# Fitting a helical minibinder to a ferritin surface

This site asks a binder to cover exposed aromatic and aliphatic side chains on neighbouring helices while satisfying the charged and polar groups around them. The target is the bacterial non-heme ferritin of Anaeramoeba ignava, or possibly one domain of it, and the binder has 73 residues.

Target sequence: MDAKLVEAISIQIREEYDSAFLYLAMLGWCTRKGYSGASHWLKIQVEEEFSHALKFYNYLSKNGEIAVILPHKQQPTEFDGFLQIFQATFKHEQFITSKINQLCKLADELNDKKTRQFLVWFEDEQVEEEENAQANLDLFKKFDNDFSKVDAEMAKRVLVSSEDKKK

Starting binder: SQRQELVEWALDLMQRLLQQVKDEIPDDDFSKLSEEVAQIRQDLRDRAADPDEDVIELIYQALIAAAEAIMRQ

Folding the sequences together gives this model.
């Protein structure tokens, strides 16, 4: 594997862990405010982001490469509100989608077809991630910002973790 | 309690993350990693027993430690 791609994937591992830590900070806020449904939703998202980081890590390991451990970002400790948190989750997933697209471009530029094929899973996953984030924003519109009803709907999220490897 | 539920969730999460790498590394390395993660989980339990500790900060520290241990394999 080209060293540029090993470095870019190592950066992506950090981006996925930073996503998990961002959602953990949001989980802390929602829990303190009594939004137990959003807390449930965010626990699932934290786990998914760690799983994404490990999927990149396992790919490097299978190819005989060693990931570079990179420093984590400092995450916010305060948020403007319940709606703002889920607006931020959508914006964050758009940012991660752009990072995945950059990896795909780099793999194509380097003619690394194996890595390009590996990245298809993440391309498809980002479609779902943006859809899930948009669906949460749509709940605020659906219930006319009745946060109690929005929170109750978020409580219905089902964890799909180890089975995701079948995709 | 909410505090206890968060701690149990974090303990279970660390175990699930460990299982995701079980088939990706040699058995001896996995056994060593499992021991490291078990110590991280025990430290979280011990520190979370103090009600004055910020449980989210404890979980943050534990998950960072577990993630770093896994990535060193």
């Amino acid at each position: 594997m080209d060293a540029k791609l090993v470095e870019a994937i190592s950066i992506q591992i950090r981006e996925e862990y930073d996503s998990a830590f961002l959602y953990l900070a949001m989980l802390g806020w929602c829990t303190r405010k009594g939004y137990s449904g959003a807390s449930h939703w965010l626990k699932i998202q934290v786990e998914e982001e760690f799983s994404h980081a490990l999927k990149f890590y396992n790919y490097l390991s299978k190819n005989g490469e060693i990931a570079v451990i990179l420093p984590h970002k400092q995450q916010p400790t305060e948020f403007d509100g319940f709606l703002q948190i889920f607006q931020a989750t959508f914006k964050h997933e758009q940012f991660i989608t752009s990072k995945i697209n950059q990896l795909c471009k780099l793999a194509d530029e380097l003619n690394d077809k194996k890595t390009r094929q590996f990245l298809v899973w993440f391309e498809d996953e980002q479609v779902e991630e943006e859809e899930n984030a948009q669906a949460n924003l749509d709940l605020f519109k659906k219930f006319d910002n009745d946060f109690s009803k929005v929170d109750a709907e978020m409580a219905k999220r089902v964890l799909v973790s180890s089975e995701d490897k079948k995709k | 309690s909410q505090r206890q539920e968060l701690v149990e969730w974090a303990l279970d999460l660390m175990q699930r993350l460990l299982q995701q790498v079980k088939d990706e590394i040699p058995d001896d390395d996995f056994s060593k990693l499992s021991e490291e993660v078990a110590q991280i989980r025990q430290d979280l339990r011990d520190r979370a027993a103090d009600p004055d500790e910020d449980v989210i900060e404890l979980i943050y520290q534990a998950l960072i430690a577990a993630a770093e241990a896994i990535m060193r394999q």

All structures, and all gains, losses and ties, are computed estimates rather than measurements.

From the binder's first helix, Trp9, Leu13, Leu17 and Val21 cover a strip that includes target Leu24, Val46, Phe50 and Leu54. The third helix lies against target Tyr17, Phe21, Leu24 and Phe50. Each variant is compared with the template, the best design so far, and its replacements carry forward only if it becomes the new template.

## 1. p.Leu13Ile, p.Gln20Glu, p.Tyr60Phe and p.Arg72Tyr

These replacements are likely, relative to the template, very detrimental to binding. In the template, binder Leu13 meets target Glu47 and Phe50, Gln20 hydrogen-bonds to target Ser51, Tyr60 covers target Phe21 and Leu24, and Arg72 touches target Ile69. The variant cannot be placed reliably, so the cause is unresolved.

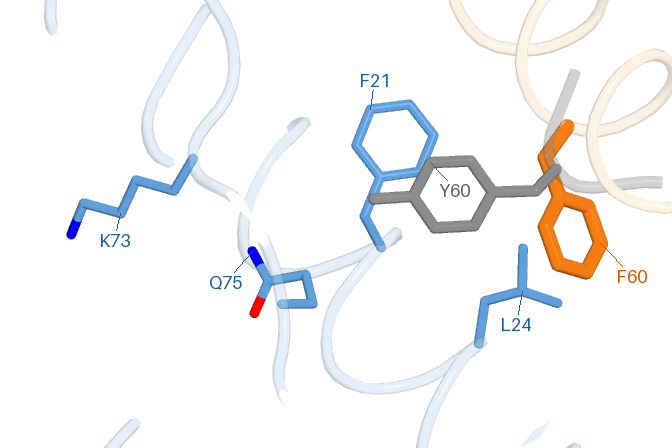
Binder p.Tyr60Phe is overlaid on the template's pose, with the old side chain gray, the new one orange and target residues, including Phe21 and Leu24, blue. Only one of the repeated predictions is pictured each time, with dashes for its possible hydrogen bonds; a bond that most other predictions lack is treated as absent in the text.

## 2. p.Leu13Gly, p.Leu17Arg, p.Glu24Arg and p.Met71Phe

By the model's reckoning, this variant is a far weaker binder than the template. Its position is uncertain, but it removes both first-helix leucines from target Phe50, reverses the charge paired with target Lys62, and adds bulk beside target Tyr17 and Tyr57. Any of these could contribute.

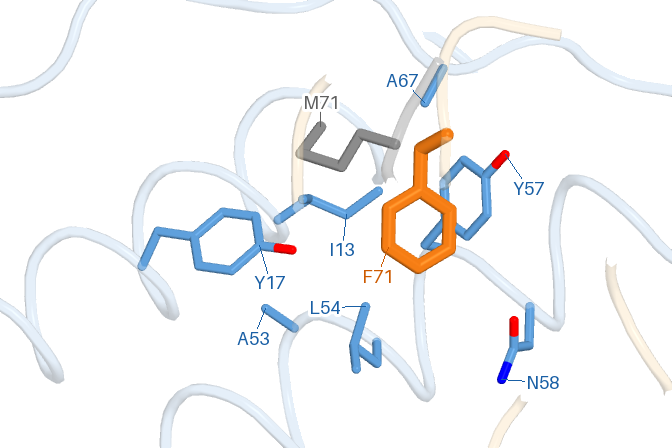
Binder p.Met71Phe is overlaid on the template's pose near target Ile13, Tyr17 and Tyr57.

## 3. p.Gln2Asn, p.Tyr60Asn, p.Met71Tyr and p.Arg72Val

Predicted binding with these replacements worsens sharply. Binder Tyr71 gains hydrogen bonds to target Tyr17 and nearby backbone. However, binder Asn60 loses target Phe21, Val72 loses target Ile69, and Asn2 only grazes target Thr31. The lost packing may outweigh the new bonds.

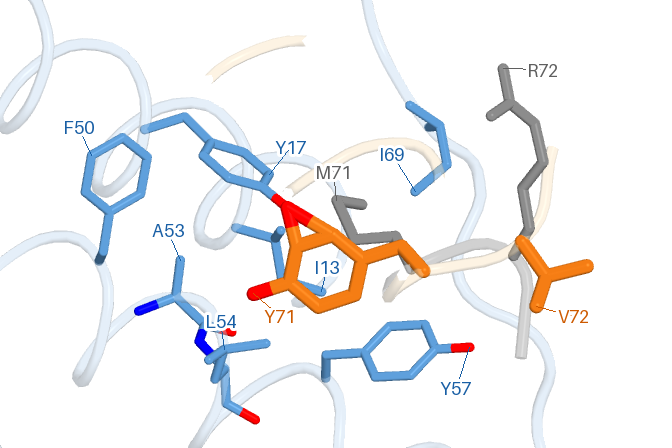
Binder p.Met71Tyr and p.Arg72Val appear with target Tyr17, Tyr57 and Ile69.

## 4. p.Leu6Ile

The p.Leu6Ile replacement is likely neutral for binding. In the first helix, binder Leu6 skims target Thr31 and Lys43, whereas isoleucine rests on target Leu27. An equally large hydrophobic side chain apparently serves as well.

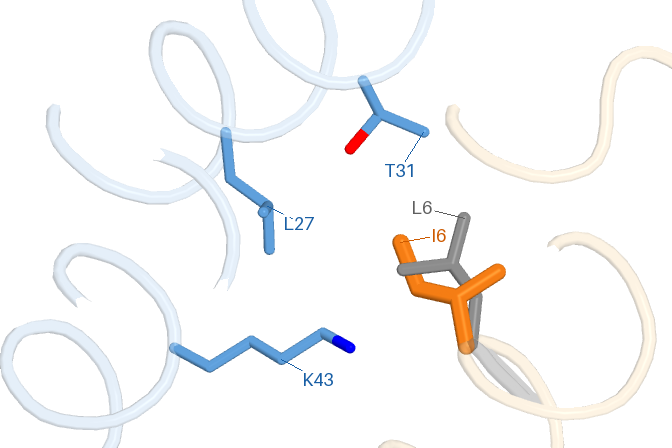
Binder p.Leu6Ile appears with target Leu27, Thr31 and Lys43.

## 5. p.Leu6Val

The model makes the p.Leu6Val variant a weaker binder than the template. Valine only brushes target Lys43, and binder Gln2 loses target Thr31. Since isoleucine is also beta-branched and is tolerated, smaller size is the likelier problem.

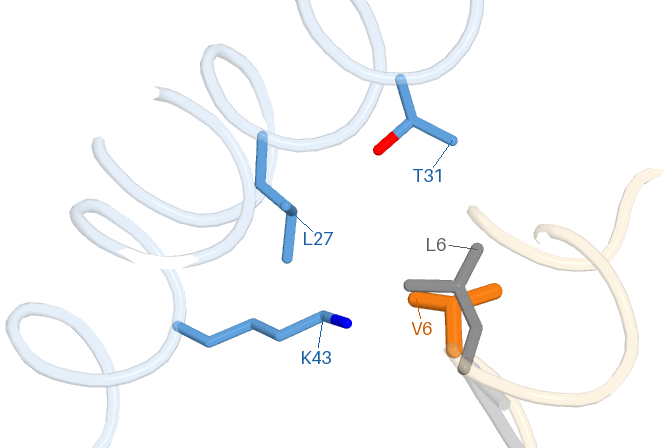
Binder p.Leu6Val appears with target Leu27, Thr31 and Lys43.

## 6. p.Leu13Ile and p.Gln20Met

Computed binding with this pair worsens. Binder Ile13 keeps target Glu47 but loses Phe50. Binder Met20 still lies against target Ser51 and Leu54, but lacks the amide that bonds to the serine. Either loss could matter, despite a new hydrogen bond from binder Trp9 to target Glu47.

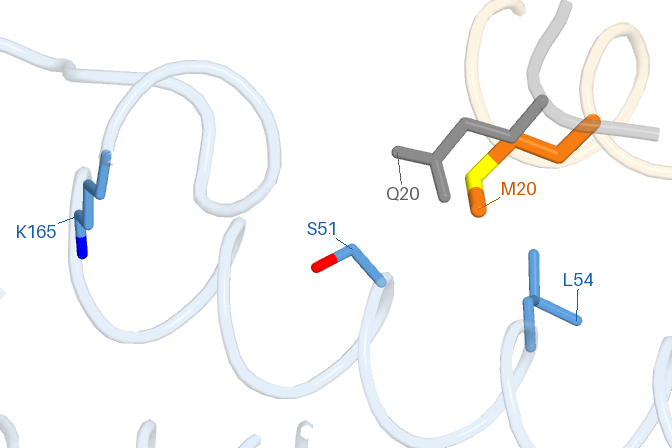
Binder p.Gln20Met appears with target Ser51 and Leu54.

## 7. p.Leu63Asn and p.Glu68Gln

These third-helix replacements are expected to be detrimental to binding. Binder position 63 still meets target Phe50, and position 68 remains marginal to target His72. With contacts unchanged, a plausible cost is pressing a polar amide against a nonpolar ring.

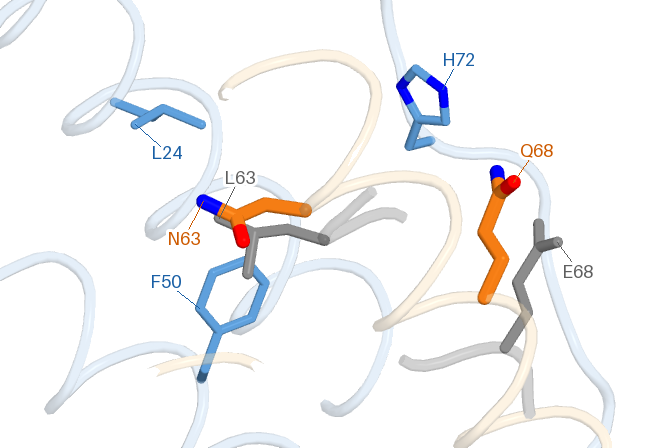
Binder p.Leu63Asn and p.Glu68Gln appear with target Leu24, Phe50 and His72.

## 8. p.Leu13Phe and p.Leu63Ala

As modelled, this variant binds more weakly than the template. Both positions keep target Phe50, which binder Ala67 now also touches, so the contacts do not explain the decline. A ring and a methyl group may simply fit less snugly than two leucines.

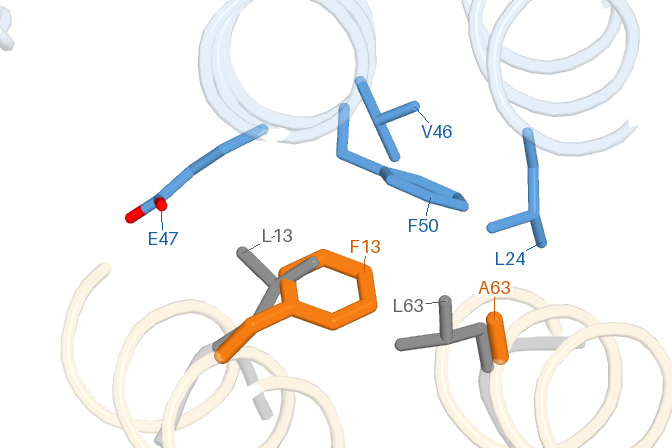
Binder p.Leu13Phe and p.Leu63Ala appear with target Glu47 and Phe50.

## 9. p.Arg16Asn and p.Tyr60Phe

Predicted binding with this pair falls steeply, and no dependable pose emerges. Asparagine cannot reproduce the salt bridge from binder Arg16 to target Glu47, while phenylalanine removes a hydroxyl from the ring covering target Phe21 and Leu24. The two effects cannot be separated.

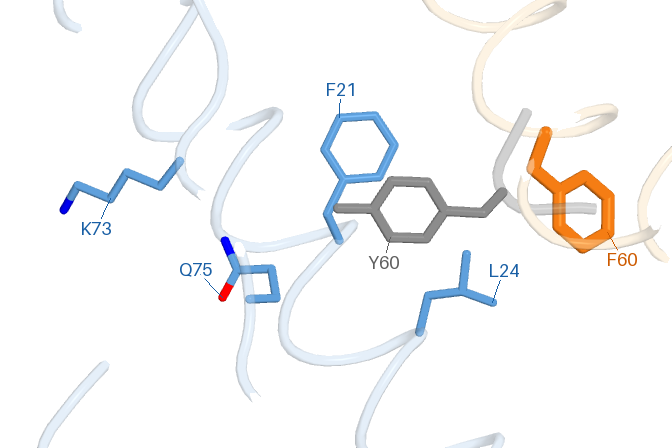
Binder p.Tyr60Phe is overlaid on the template's pose near target Phe21 and Leu24.

## 10. p.Arg16Gln and p.Gln20Arg

These replacements are likely detrimental to binding. Binder Gln16 loses the salt bridge to target Glu47. Binder Arg20 keeps its packing and gains a backbone hydrogen bond to target Asn58, but no longer bonds to target Ser51. One or both original polar pairings probably matter.

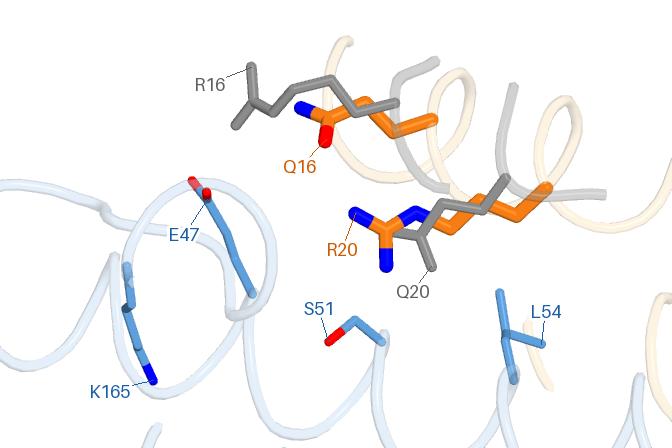
Binder p.Gln20Arg and p.Arg16Gln appear with target Glu47, Ser51 and Leu54.

## 11. p.Gln2Glu

By the model's reckoning, the p.Gln2Glu variant is a stronger binder, and it becomes the template. Both side chains rest on target Thr31, so the contacts offer no explanation. A negative charge near the start of the first helix may stabilise it through the helix dipole.

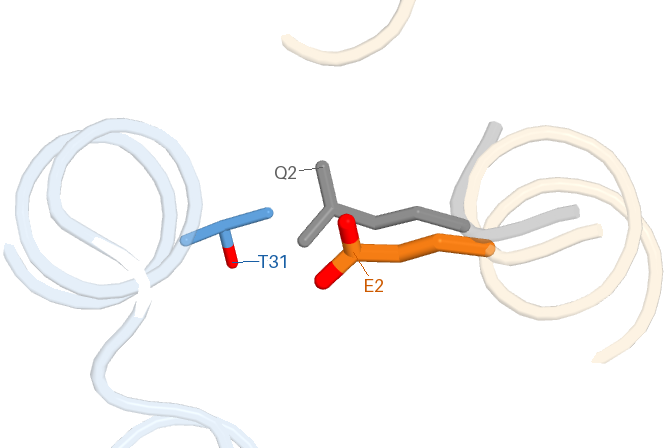
Binder p.Gln2Glu appears with target Thr31.

## 12. p.Glu24Pro and p.Met71Arg

Computed binding with this pair holds. Binder Pro24 trades the salt bridge with target Lys62 for a backbone hydrogen bond to target Ser61. Binder Arg71 keeps target Ile13 and Tyr17, leaves Tyr57 and Ile69, and bonds to the backbone of target Leu70. Gains and losses may cancel.

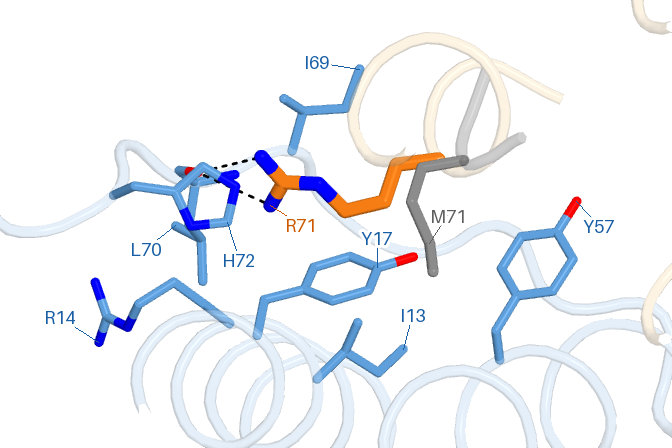
Binder p.Met71Arg appears with target Ile13, Tyr17 and Leu70.

## 13. p.Ile25Leu and p.Ile64Glu

This pair is predicted to benefit binding and enters the template. Binder Glu64 preserves isoleucine's packing against target Phe21 and His72 and adds a hydrogen bond to the histidine. Binder position 25, in a loop, has no lasting target contact before or after. The new bond is an attractive explanation, though neither replacement is tested alone.

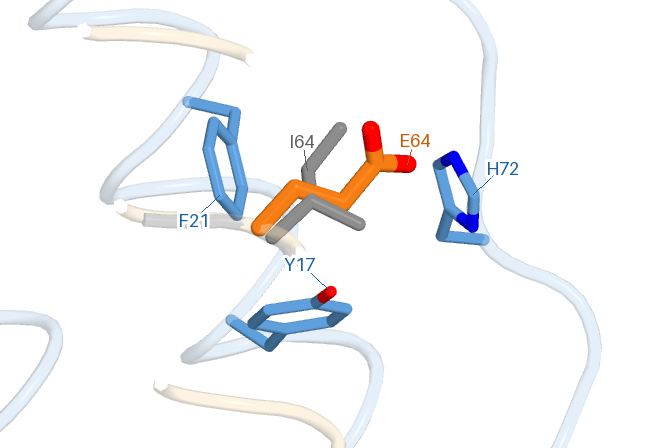
Binder p.Ile64Glu appears with target Tyr17, Phe21 and His72.

## 14. p.Arg16Lys and p.Glu64Lys

The model rates this variant about as good a binder as the template. Binder Lys16 keeps the salt bridge to target Glu47, while Lys64 retains its packing but loses the bond to target His72. A new hydrogen bond from binder Trp9 to target Glu47 may compensate.

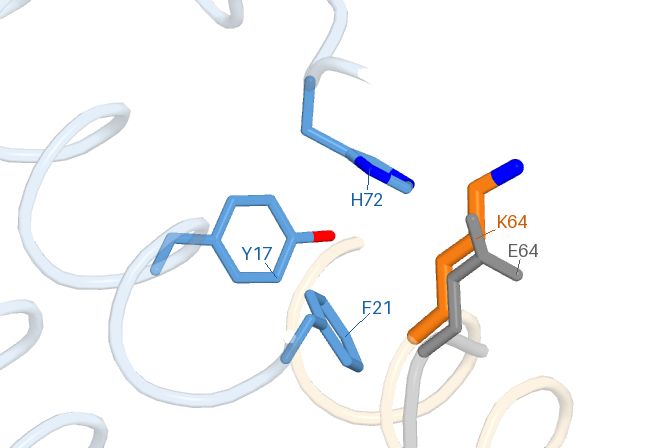
Binder p.Glu64Lys appears with target Tyr17, Phe21 and His72.

## 15. p.Leu13Val and p.Leu17Thr

Predicted binding with this pair worsens greatly. Binder Val13 keeps its partners, but Thr17 loses target Phe50, and binder Gln20 stops hydrogen-bonding to target Ser51. Shorter side chains, one of them polar, may loosen the seating of the first helix.

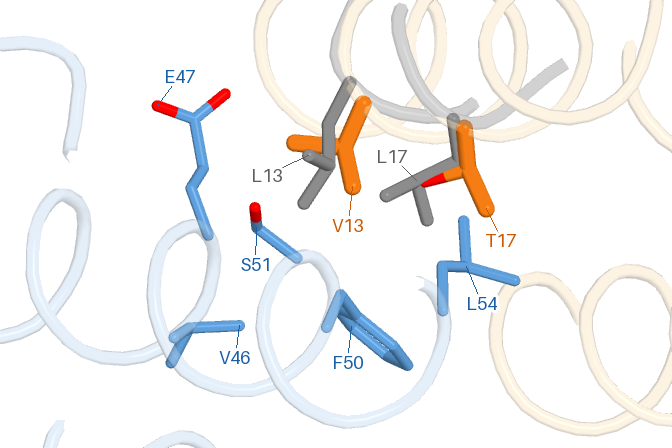
Binder p.Leu13Val and p.Leu17Thr appear with target Glu47, Phe50 and Leu54.

## 16. p.Tyr60His

The p.Tyr60His replacement is likely neutral for binding. Histidine covers target Phe21 and Leu24 as tyrosine does, suggesting that a smaller polar ring suffices. Elsewhere, binder Asp54 loses a salt bridge to target Arg32 without evident net cost.

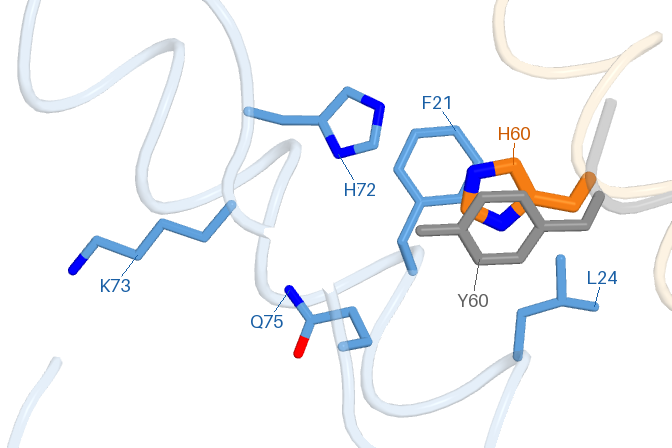
Binder p.Tyr60His appears with target Phe21, Leu24 and His72.

## 17. p.Arg16Lys, p.Glu24Ser, p.Tyr60His and p.Ala67Met

Computed binding with these replacements improves, and all carry forward. Binder Lys16 keeps the salt bridge and His60 the ring packing. Binder Ser24 exchanges the bridge to target Lys62 for a hydrogen bond to target Asn58. Binder Met67 keeps target Tyr17 and Phe50 and also reaches Leu54. Fuller cover of this hydrophobic patch may help, but its contribution is not isolated.

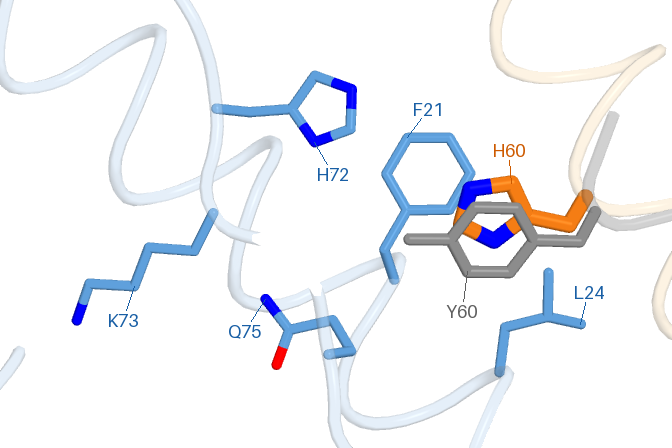
Binder p.Tyr60His appears in this variant with target Phe21, Leu24 and His72.

## What this target wants

Variant 17 is the overall best, predicted to bind far better than the starting design. It carries p.Gln2Glu, p.Arg16Lys, p.Glu24Ser, p.Ile25Leu, p.Tyr60His, p.Ile64Glu and p.Ala67Met, and its interface is modelled with confidence.

Final binder: SERQELVEWALDLMQKLLQQVKDSLPDDDFSKLSEEVAQIRQDLRDRAADPDEDVIELIHQALEAAMEAIMRQ

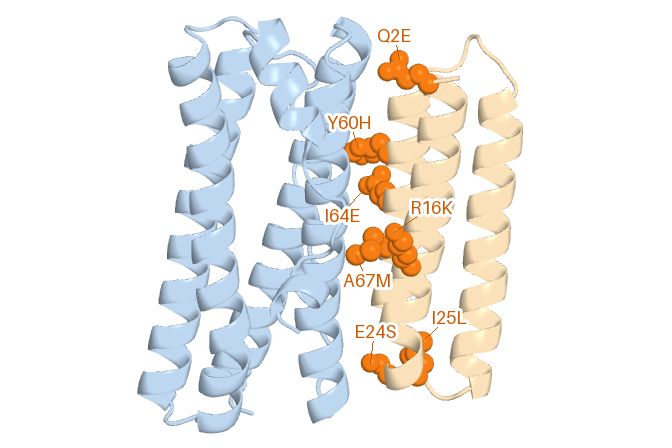
The final complex shows the target in pale blue and the binder in pale orange, with side chains that differ from the start as orange spheres.

The predictions favor a hydrophobic centre over target Phe50 and Leu54, built from binder leucines at 13, 17 and 63 and methionine at 67. Every variant that changes one of those leucines fares worse, although each carries several replacements. Binder Trp9 extends the cover to target Leu24 and Leu27 but is never varied.

Around that centre, they favor a positive charge at binder position 16 for target Glu47, glutamine at 20 for target Ser51, and tyrosine or histidine at 60 for target Phe21 and Leu24. Binder position 64 accepts a long polar side chain of either charge, and position 24 appears permissive. Glutamate at binder position 2 is the only gain traced to a single replacement.

The predictions argue against valine at binder position 6. On the less direct evidence of combined replacements, they also discourage shortened or polar side chains in place of the central leucines, a neutral amide at 16, phenylalanine or asparagine at 60, and an aromatic ring at 71.